Designing a nanobody around a lysine in greasy company

The most distinctive residue of this site is a lysine: a long, positively charged side chain on a strand whose neighbours are largely oily. A binder here has to satisfy two tastes at once, covering nonpolar surface while finding something useful to do with a charge.

The target is a secretion system C-terminal sorting domain-containing protein from an unclassified member of the Bacteroidota. Domains of this family typically tag proteins for export from the cell. Its sequence, possibly one domain of a longer protein, is: MTDPCFNYTGVEENVSGTEDFSIFPNPTNGIFLIKSNNGINEIKIYNVLGEKIYKIKDCKQMKSIEINLSYYPKGVYFVKINDNNKIYTQKILIK

The binder is a nanobody, a single antibody domain that reaches its target mainly through three loops, CDR1, CDR2 and CDR3. The starting design is: QVQLVESGGGSVQPGGSLRLSCVVSGYNMDDYVNGWFRQVPGKGLEWVSGIVASFDETYYADSVKGRFTISQDNAKNTVYLQMNSLKPEDTAMYYCAAFGFDSETGEFPWYWGKGTQVTVSS

A model of the two together, with the target as the first chain:
């Protein structure tokens, strides 16, 4: 089993809206894609108890990363994304 | 400035009911998980219940599931905990809490109330 960052295929697509990041689908079955125009450095994911349940180390120059949390309990999670310049957050629902 | 103010605690006999209220200000309730923790003297802090109203999701510790109900009223800036079928082991200081993203610091802070005492005894 390799680091999730090593399993990604880069996707050169701009995210929509005013943010440099997007996460979809939301709600999700536990599999979702994180897209970033500036690249993704670090991802941290917290449950509703504020516990960090998932962390992905430096994914240099990756603009699209697929996350699989399908084995985690259903519910709301908070995703924190760092691109070395800014921090972005989004709630996701795993149903 | 974030404030969480609990009320509704008190004394009740086993099998009784109480409704706790937490009036909040200084943050958007829909951006946070709002919830309740409790602490029995001599024990650590125990999570009781949480709500993420924007997704219509509620969560309960196994020890209270089926007996307690959490709800949120955004118009009143209030989180409620309806506690039914109370047991002596539910005796504790109950704290309202909120967890979410602070855009100013980039952190996921916790905000806490001062607590309200619930005592269940015959």
């Amino acid at each position: 089993m390799t680091d999730p960052c090593f399993n990604y295929t880069g996707v050169e697509e701009n995210v929509s809206g005013t943010e440099d990041f997007s996460i979809f689908p939301n709600p999700t079955n536990g599999i979702f894609l994180i897209k970033s125009n500036n690249g993704i450095n670090e991802i941290k994911i917290y449950n509703v108890l504020g516990e960090k349940i998932y962390k992905i180390k430096d994914c240099k120059q990756m603009k699209s990363i697929e996350i699989n949390l399908s084995y985690y309990p259903k519910g709301v999670y908070f995703v924190k994304i760092n691109d070395n310049n800014k921090i972005y957050t989004q709630k996701i629902l795993i149903k | 400035q974030v404030q969480l103010v609990e009320s509704g605690g008190g004394s009740v006999q086993p099998g009784g009911s109480l409704r706790l209220s937490c009036v909040v200000s200084g943050y958007n309730m829909d951006d946070y998980v709002n919830g309740w923790f409790r602490q029995v003297p001599g024990k650590g802090l125990e999570w009781v219940s949480g709500i993420v109203a924007s997704f219509d999701e509620t969560y309960y510790a196994d020890s209270v599931k089926g007996r307690f109900t959490i709800s949120q009223d955004n118009a009143k800036n209030t989180v409620y905990l309806q506690m039914n079928s109370l047991k002596p082991e539910d005796t504790a200081m109950y704290y309202c809490a909120a967890f979410g993203f602070d855009s100013e610091t980039g952190e996921f802070p916790w905000y806490w109330g001062k607590g309200t005492q619930v005592t269940v005894s015959s």

Residues are numbered straight along each chain as shown, not by an antibody scheme. Nothing here was measured in a laboratory: the structures and the binding outcomes are all computational predictions.

The lysine is Lys91 of the target. Around it lie Val76, Phe78, Ile92 and Leu93 on strands, with Val48, Leu49 and Gly50 in a nearby loop. In the starting model, the binder's CDR2 covers Val76 and the Lys91 to Leu93 stretch, while its CDR3 covers Tyr46, Phe78 and Thr89. Each round below makes one or more substitutions in the best design so far and asks what happens.

1. How would you characterise binding after V52T, a substitution in the binder's CDR2? Impaired, according to the prediction, so the starting design stays in place. Val52 rests against the target's Val76, one nonpolar side chain against another. The model does not place Thr52 with confidence, so its new contacts are unknown. Thr is about the same size as Val but more polar, which probably suits Val76 less well.

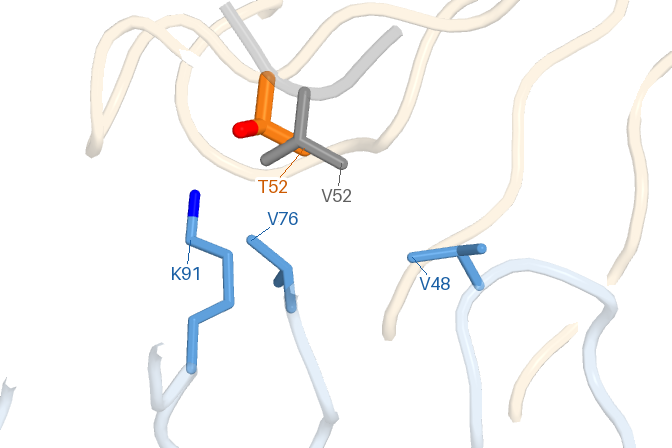
V52T in the binder, with the old side chain in gray, the new one in orange and the target's Val48, Val76 and Lys91 in blue. In every panel, a dashed line is a polar contact in that particular model; the discussion ignores those that don't recur across predictions.

2. If F55L were made, also in CDR2, would you call the result a stronger or weaker binder? Weaker, by prediction, and the starting design is kept. Phe55 is a broad contact, lying against Val76, Lys91, Ile92 and Leu93 of the target. Where Leu55 would settle is uncertain in the model. A likely reason for the loss is that Leu is smaller and has no aromatic ring, so it has less surface to offer those four residues.

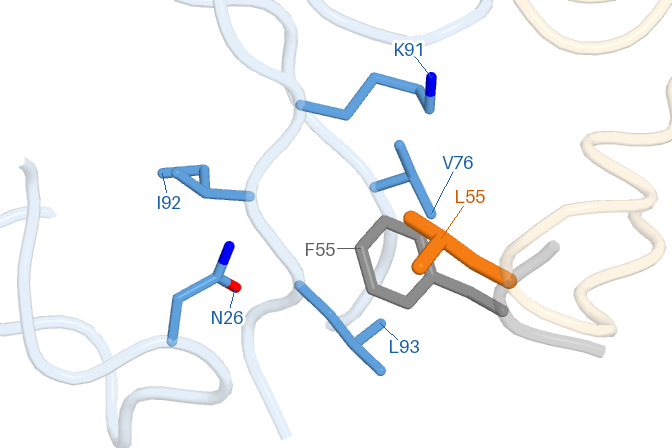
F55L in the binder, shown with the target's Asn26, Val76, Lys91, Ile92 and Leu93.

3. Would one anticipate the Y59M/F108E variant to bind the target less well than the best design so far? Yes, much weaker binding is predicted, and the starting design remains the one to beat. Tyr59, in CDR2, touches the target's Val48 and Gly75, and its side chain hydrogen-bonds to the backbone of Val76. Phe108, in CDR3, packs against Tyr46, Phe78, Lys80 and Thr89. Neither replacement is modelled reliably. Glu108 would bring a negative charge to a largely nonpolar patch, a plausible problem even with Lys80 nearby, but the pair cannot show how much each substitution contributes.

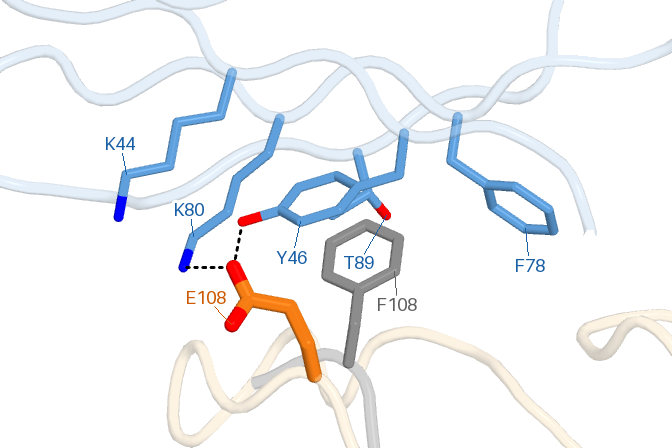
F108E in the binder, shown with the target's Lys44, Tyr46, Phe78, Lys80 and Thr89.

4. What does D31E/Y59R do to binding? It is predicted to weaken it, so neither substitution is carried forward. Asp31, in CDR1, only grazes the target's Phe78 and Lys91, whereas Tyr59 has the packing and the hydrogen bond described above. Both new side chains are left without a dependable position. Arg59 replaces an aromatic ring with a flexible positive charge, which may be a poor match for Val48 and Gly75, though the blame cannot be formally divided.

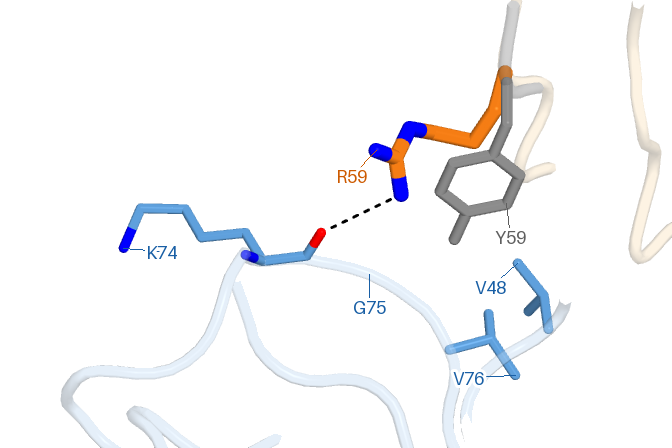
Y59R in the binder, shown with the target's Val48, Lys74, Gly75 and Val76.

5. Does F55W/W110F help or harm the binder's binding? Plainly, it harms it in the prediction, and the starting design stands. Phe55 covers Val76, Lys91, Ile92 and Leu93, while Trp110, in CDR3, lies against the target's Leu49 and Gly50. The model is unsure where either new ring goes. Both positions stay aromatic, so a change of size is the likelier issue: Trp may be too bulky at 55, or Phe too small at 110. This pair cannot say which.

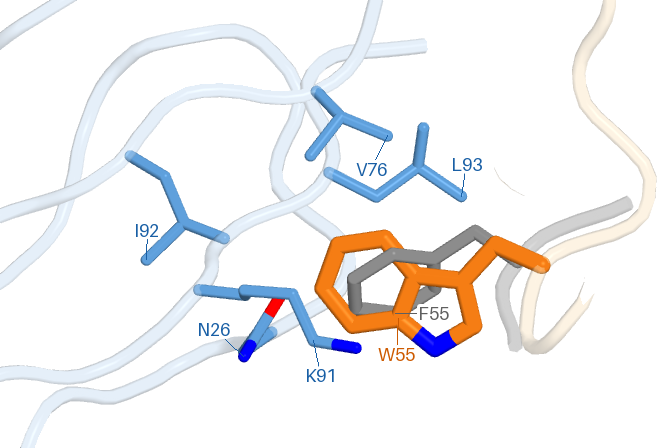
F55W in the binder, shown with the target's Asn26, Val76, Lys91, Ile92 and Leu93.

6. How would you characterise binding after E57V, in CDR2? Improved, the prediction says, and Val57 joins the best design so far. Glu57 lies against the target's Val76 and Leu93. Val57 keeps only the contact with Val76, and neighbouring Tyr59 gives up its packing on Gly75. The gain therefore does not come from touching more of the target. More likely, a nonpolar side chain simply suits Val76 better than a charged one.

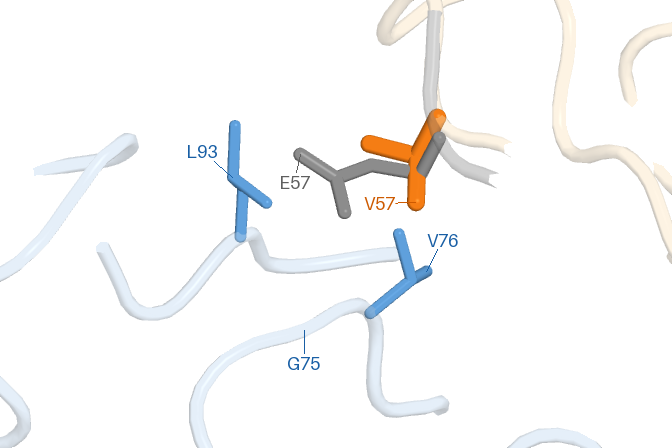
E57V in the binder, shown with the target's Gly75, Val76 and Leu93.

7. If Y59L/F108H were made, would you call the result a stronger or weaker binder? Much weaker, by prediction, so the design with Val57 is retained. Tyr59 now packs on the target's Val48 and hydrogen-bonds to the backbone of Val76, and Phe108 still covers Tyr46, Phe78, Lys80 and Thr89. Neither Leu59 nor His108 can be placed with any assurance. Leu cannot make a side-chain hydrogen bond, and His is more polar than Phe. Either could contribute, and the pair does not separate them.

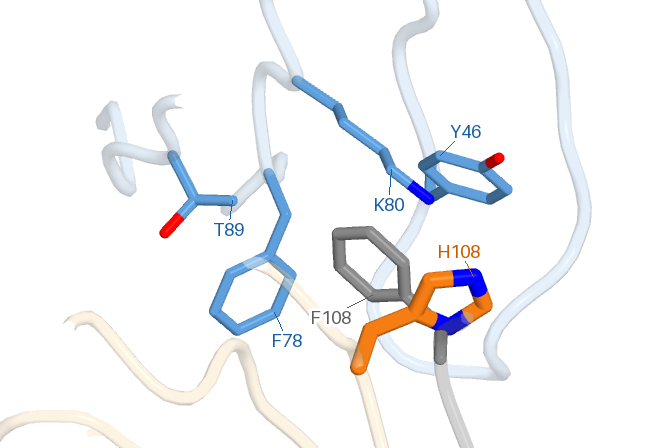
F108H in the binder, shown with the target's Tyr46, Phe78, Lys80 and Thr89.

8. Would one anticipate the Y59F variant to bind the target less well than the best design so far? Yes, weaker binding is predicted, and Tyr59 stays. This is a clean comparison, because Phe is Tyr without its hydroxyl group. Phe59 is modelled against Val48 and Val76 of the target, so the packing survives, but the hydrogen bond to the backbone of Val76 is gone. Losing that bond is the natural explanation.

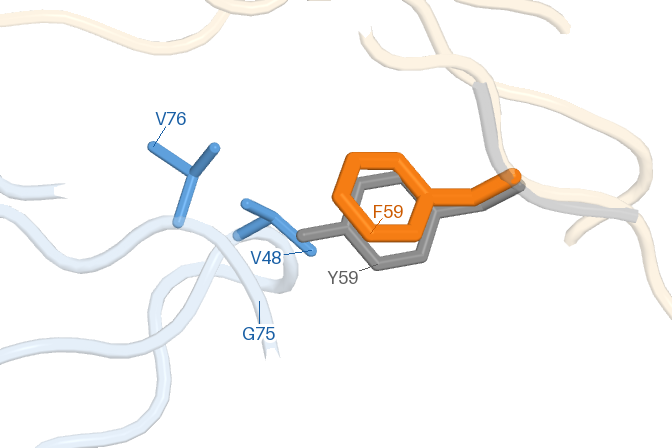
Y59F in the binder, shown with the target's Val48, Gly75 and Val76.

9. What does G100N do to binding? On its own, in CDR3, it is predicted to weaken it, and Gly100 is kept for now. Neither Gly100 nor Asn100 holds a lasting contact with the target. The differences lie elsewhere: Phe99 gains packing on Val48, but Val33 loses its own contact there, and the backbone of Asp30 loses its hydrogen bond to Lys91. Those losses may account for the result, though why this substitution would cause them is not clear.

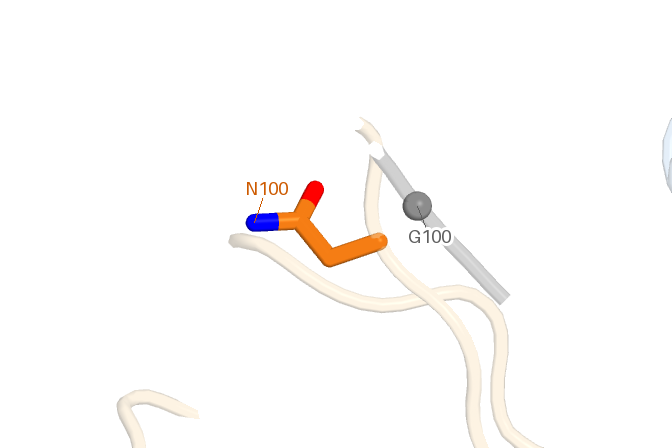
G100N in the binder, where no target residue is close enough to be drawn.

10. Does V52S/S54E help or harm the binder's binding? It harms it badly, according to the prediction, and both CDR2 positions revert. Val52 packs on the target's Val76 and Lys91, while Ser54 makes only a glancing contact with Lys91. The new side chains have no trustworthy placement, so it is unknown whether Glu54 reaches the lysine. Ser52 is smaller and more polar than Val, a probable handicap beside Val76, but the two effects remain tangled.

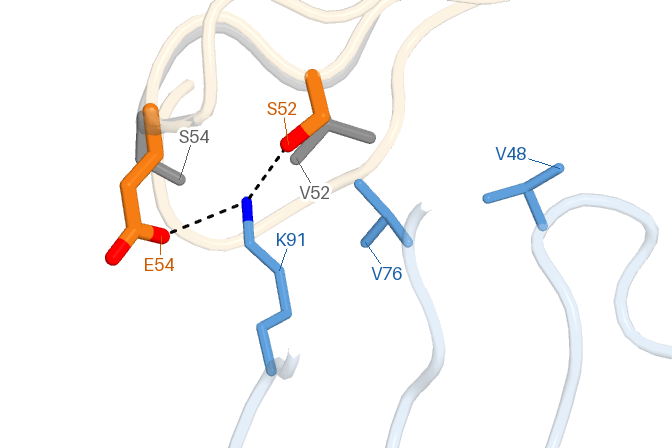
V52S/S54E in the binder, shown with the target's Val48, Val76 and Lys91.

11. How would you characterise binding after S54E/F99W, which pairs a CDR2 substitution with one in CDR3? Greatly improved, by prediction, and both are carried forward. Glu54 packs on Lys91 of the target and forms a salt bridge with it, where Ser54 had only brushed past. Trp99 gives up Phe99's packing on Gly50 and Phe78, but packs on Leu49 and hydrogen-bonds through its side chain to the backbone of Val48. Nearby, the backbone of Asp31 gains a hydrogen bond to Lys91, and Phe101 and Phe108 exchange some contacts. The attraction of opposite charges at Lys91 is a likely contributor, but the credit is shared with Trp99.

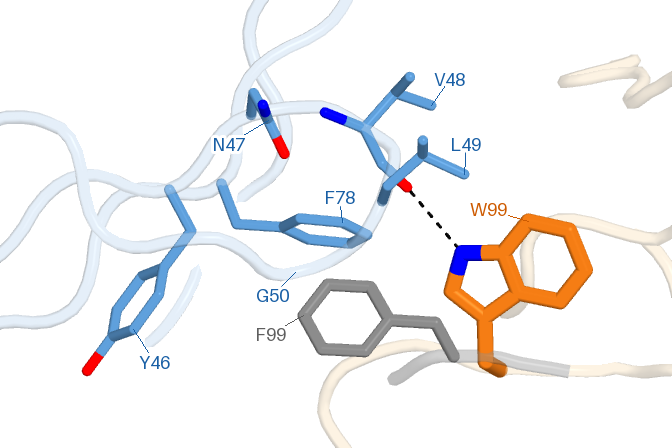
F99W in the binder, shown with the target's Tyr46, Asn47, Val48, Leu49, Gly50 and Phe78.

12. If G100N/F101L/P109E were made, all in CDR3, would you call the result a stronger or weaker binder? Stronger, the prediction says, and all three join the best design so far. Leu101 packs on the same four target residues as Phe101 did: Tyr46, Phe78, Lys80 and Thr89. Asn100 merely skims Phe78 and Lys91, and position 109 has no lasting contact before or after. Elsewhere, Ser103 gains packing on Thr89 and Phe108 on Tyr46, while Glu54 loses its packing on Lys91. These modest shifts do not clearly explain the gain, and no single substitution can claim it.

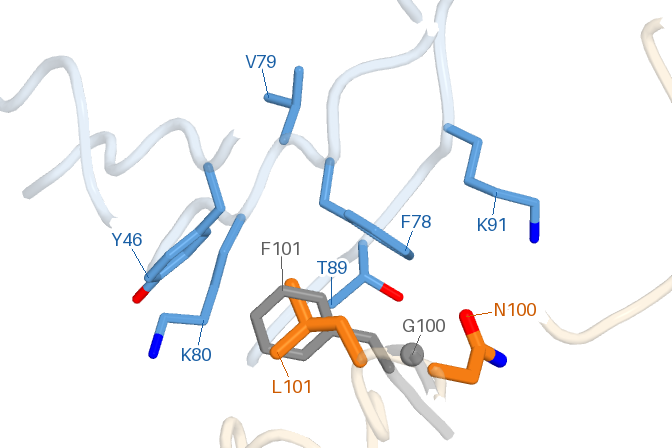
G100N/F101L in the binder, shown with the target's Tyr46, Phe78, Val79, Lys80, Thr89 and Lys91.

13. Would one anticipate the D31I/V52L variant to bind the target less well than the best design so far? No, comparable binding is predicted, and with no gain to justify a change, Asp31 and Val52 stay. Position 31 keeps its hydrogen bond to Lys91, as it can, because the binder's backbone makes that bond. Leu52 holds on to Val76 and adds Lys91. Tyr59 regains Gly75 and Asn100 gains a hydrogen bond to Lys91, while Leu101 loses Lys80. Swapping one nonpolar side chain for another at 52 seems tolerable here, unless the two substitutions hide opposite effects.

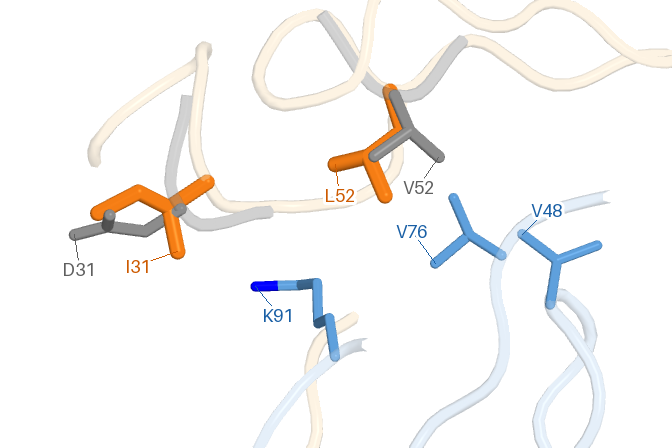
D31I/V52L in the binder, shown with the target's Val48, Val76 and Lys91.

14. What does V52I/S103M do to binding? It is predicted to weaken it, so the best design so far is unchanged. On contacts alone this is a surprise. Ile52 keeps Val76 and adds Val48, Met103 keeps Thr89 and adds Tyr88, and Asn100 gains a hydrogen bond to Lys91. The contacts do not explain the loss, and the pair does not reveal which substitution is responsible.

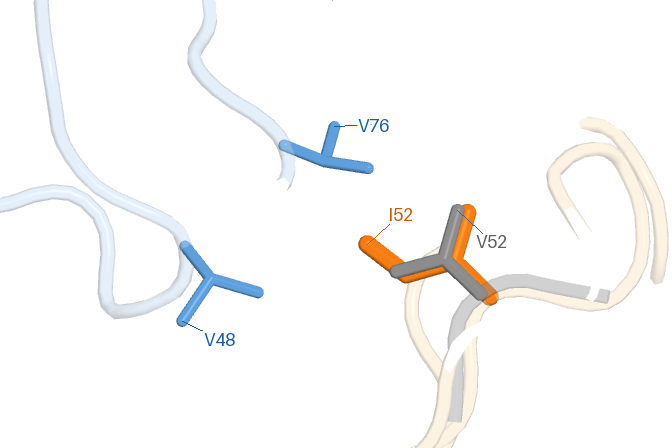
V52I in the binder, shown with the target's Val48 and Val76.

15. Does V33N/V57M/W99F, with one substitution in each CDR, help or harm the binder's binding? It does heavy harm in the prediction, and all three are dropped. Asn33 keeps Phe78 and gains a hydrogen bond to Lys91, but loses the Val48 contact that Val33 had. Met57 trades Val76 for Leu93. Phe99 packs on Phe78 but loses Trp99's contact with Leu49 and its hydrogen bond to the backbone of Val48. The backbone bond from Asp31 to Lys91 also disappears. Phe cannot make the side-chain hydrogen bond that Trp does, a probable part of the cost, though the three are not separated.

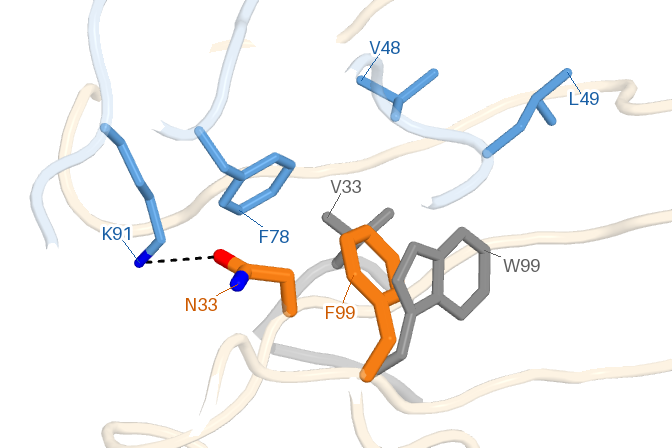
V33N/W99F in the binder, shown with the target's Val48, Leu49, Phe78 and Lys91.

16. How would you characterise binding after D31S/N100L/L101A? Severely impaired, by prediction, and the best design so far is kept. Ser31 retains the backbone hydrogen bond to Lys91, and Leu100 has no lasting contact in place of Asn100's faint one. The striking change is at 101, where Leu packs on Tyr46, Phe78, Lys80 and Thr89 and Ala holds none of them. Trp99 also loses its hydrogen bond to the backbone of Val48, despite new packing on Tyr46 and Gly50. Ala is probably too small to fill Leu's place, though the other two substitutions may add to the damage.

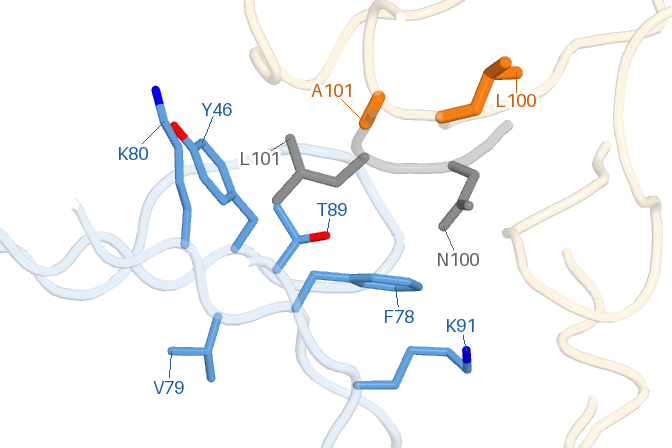
N100L/L101A in the binder, shown with the target's Tyr46, Phe78, Val79, Lys80, Thr89 and Lys91.

The best design overall is therefore the one reached with G100N/F101L/P109E. It differs from the start by S54E, E57V, F99W, G100N, F101L and P109E, and its binding is predicted to be far better than the starting design's. Its sequence is: QVQLVESGGGSVQPGGSLRLSCVVSGYNMDDYVNGWFRQVPGKGLEWVSGIVAEFDVTYYADSVKGRFTISQDNAKNTVYLQMNSLKPEDTAMYYCAAWNLDSETGEFEWYWGKGTQVTVSS

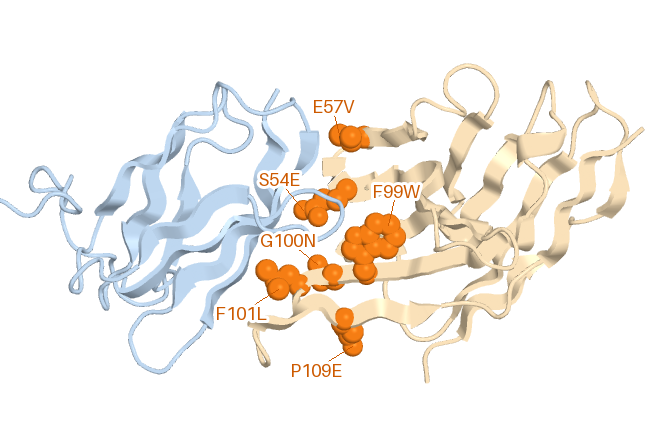
The whole final complex, with the target in pale blue, the binder in pale orange and the side chains that differ from the start as orange spheres.

What does this target want from a binder? The predictions favor a mostly nonpolar surface with a few well-placed polar contacts. In CDR2, position 59 calls for Tyr: the ring covers Val48, the hydroxyl supports a bond to the backbone of Val76, and even Phe falls short. Position 55 favors Phe over the smaller Leu, and Trp fared no better in its pair. Position 57 prefers Val to Glu. At 52, Val is the safest choice: Thr is worse, Leu held level in a pair, and Ile appeared in a losing pair for reasons that remain unclear.

For Lys91, a negative charge at 54 looks attractive. Glu54 forms a salt bridge in the best design, yet it also appeared in a pair that did badly, so its surroundings seem to matter. Position 31 meets the same lysine through its backbone, which leaves its side chain less constrained.

In CDR3, Trp99 looks valuable for its contacts with Val48 and Leu49, though it was never tested alone. Position 101 seems to need a sizeable nonpolar side chain, either Phe or Leu, and 108 an aromatic Phe. Glu, His and Ala at these two places appeared only in designs that fared far worse, always alongside other substitutions. Asn100 is a reminder that context counts: it was unfavorable alone, then part of a group that helped.

What to avoid, then, is polar or charged side chains against the nonpolar patches, shrinking the large side chains that cover them, and giving up the hydrogen bonds to the backbone of Val48 and Val76. A longer list of contacts is not enough by itself, since some variants gained contacts and were still predicted to bind less well.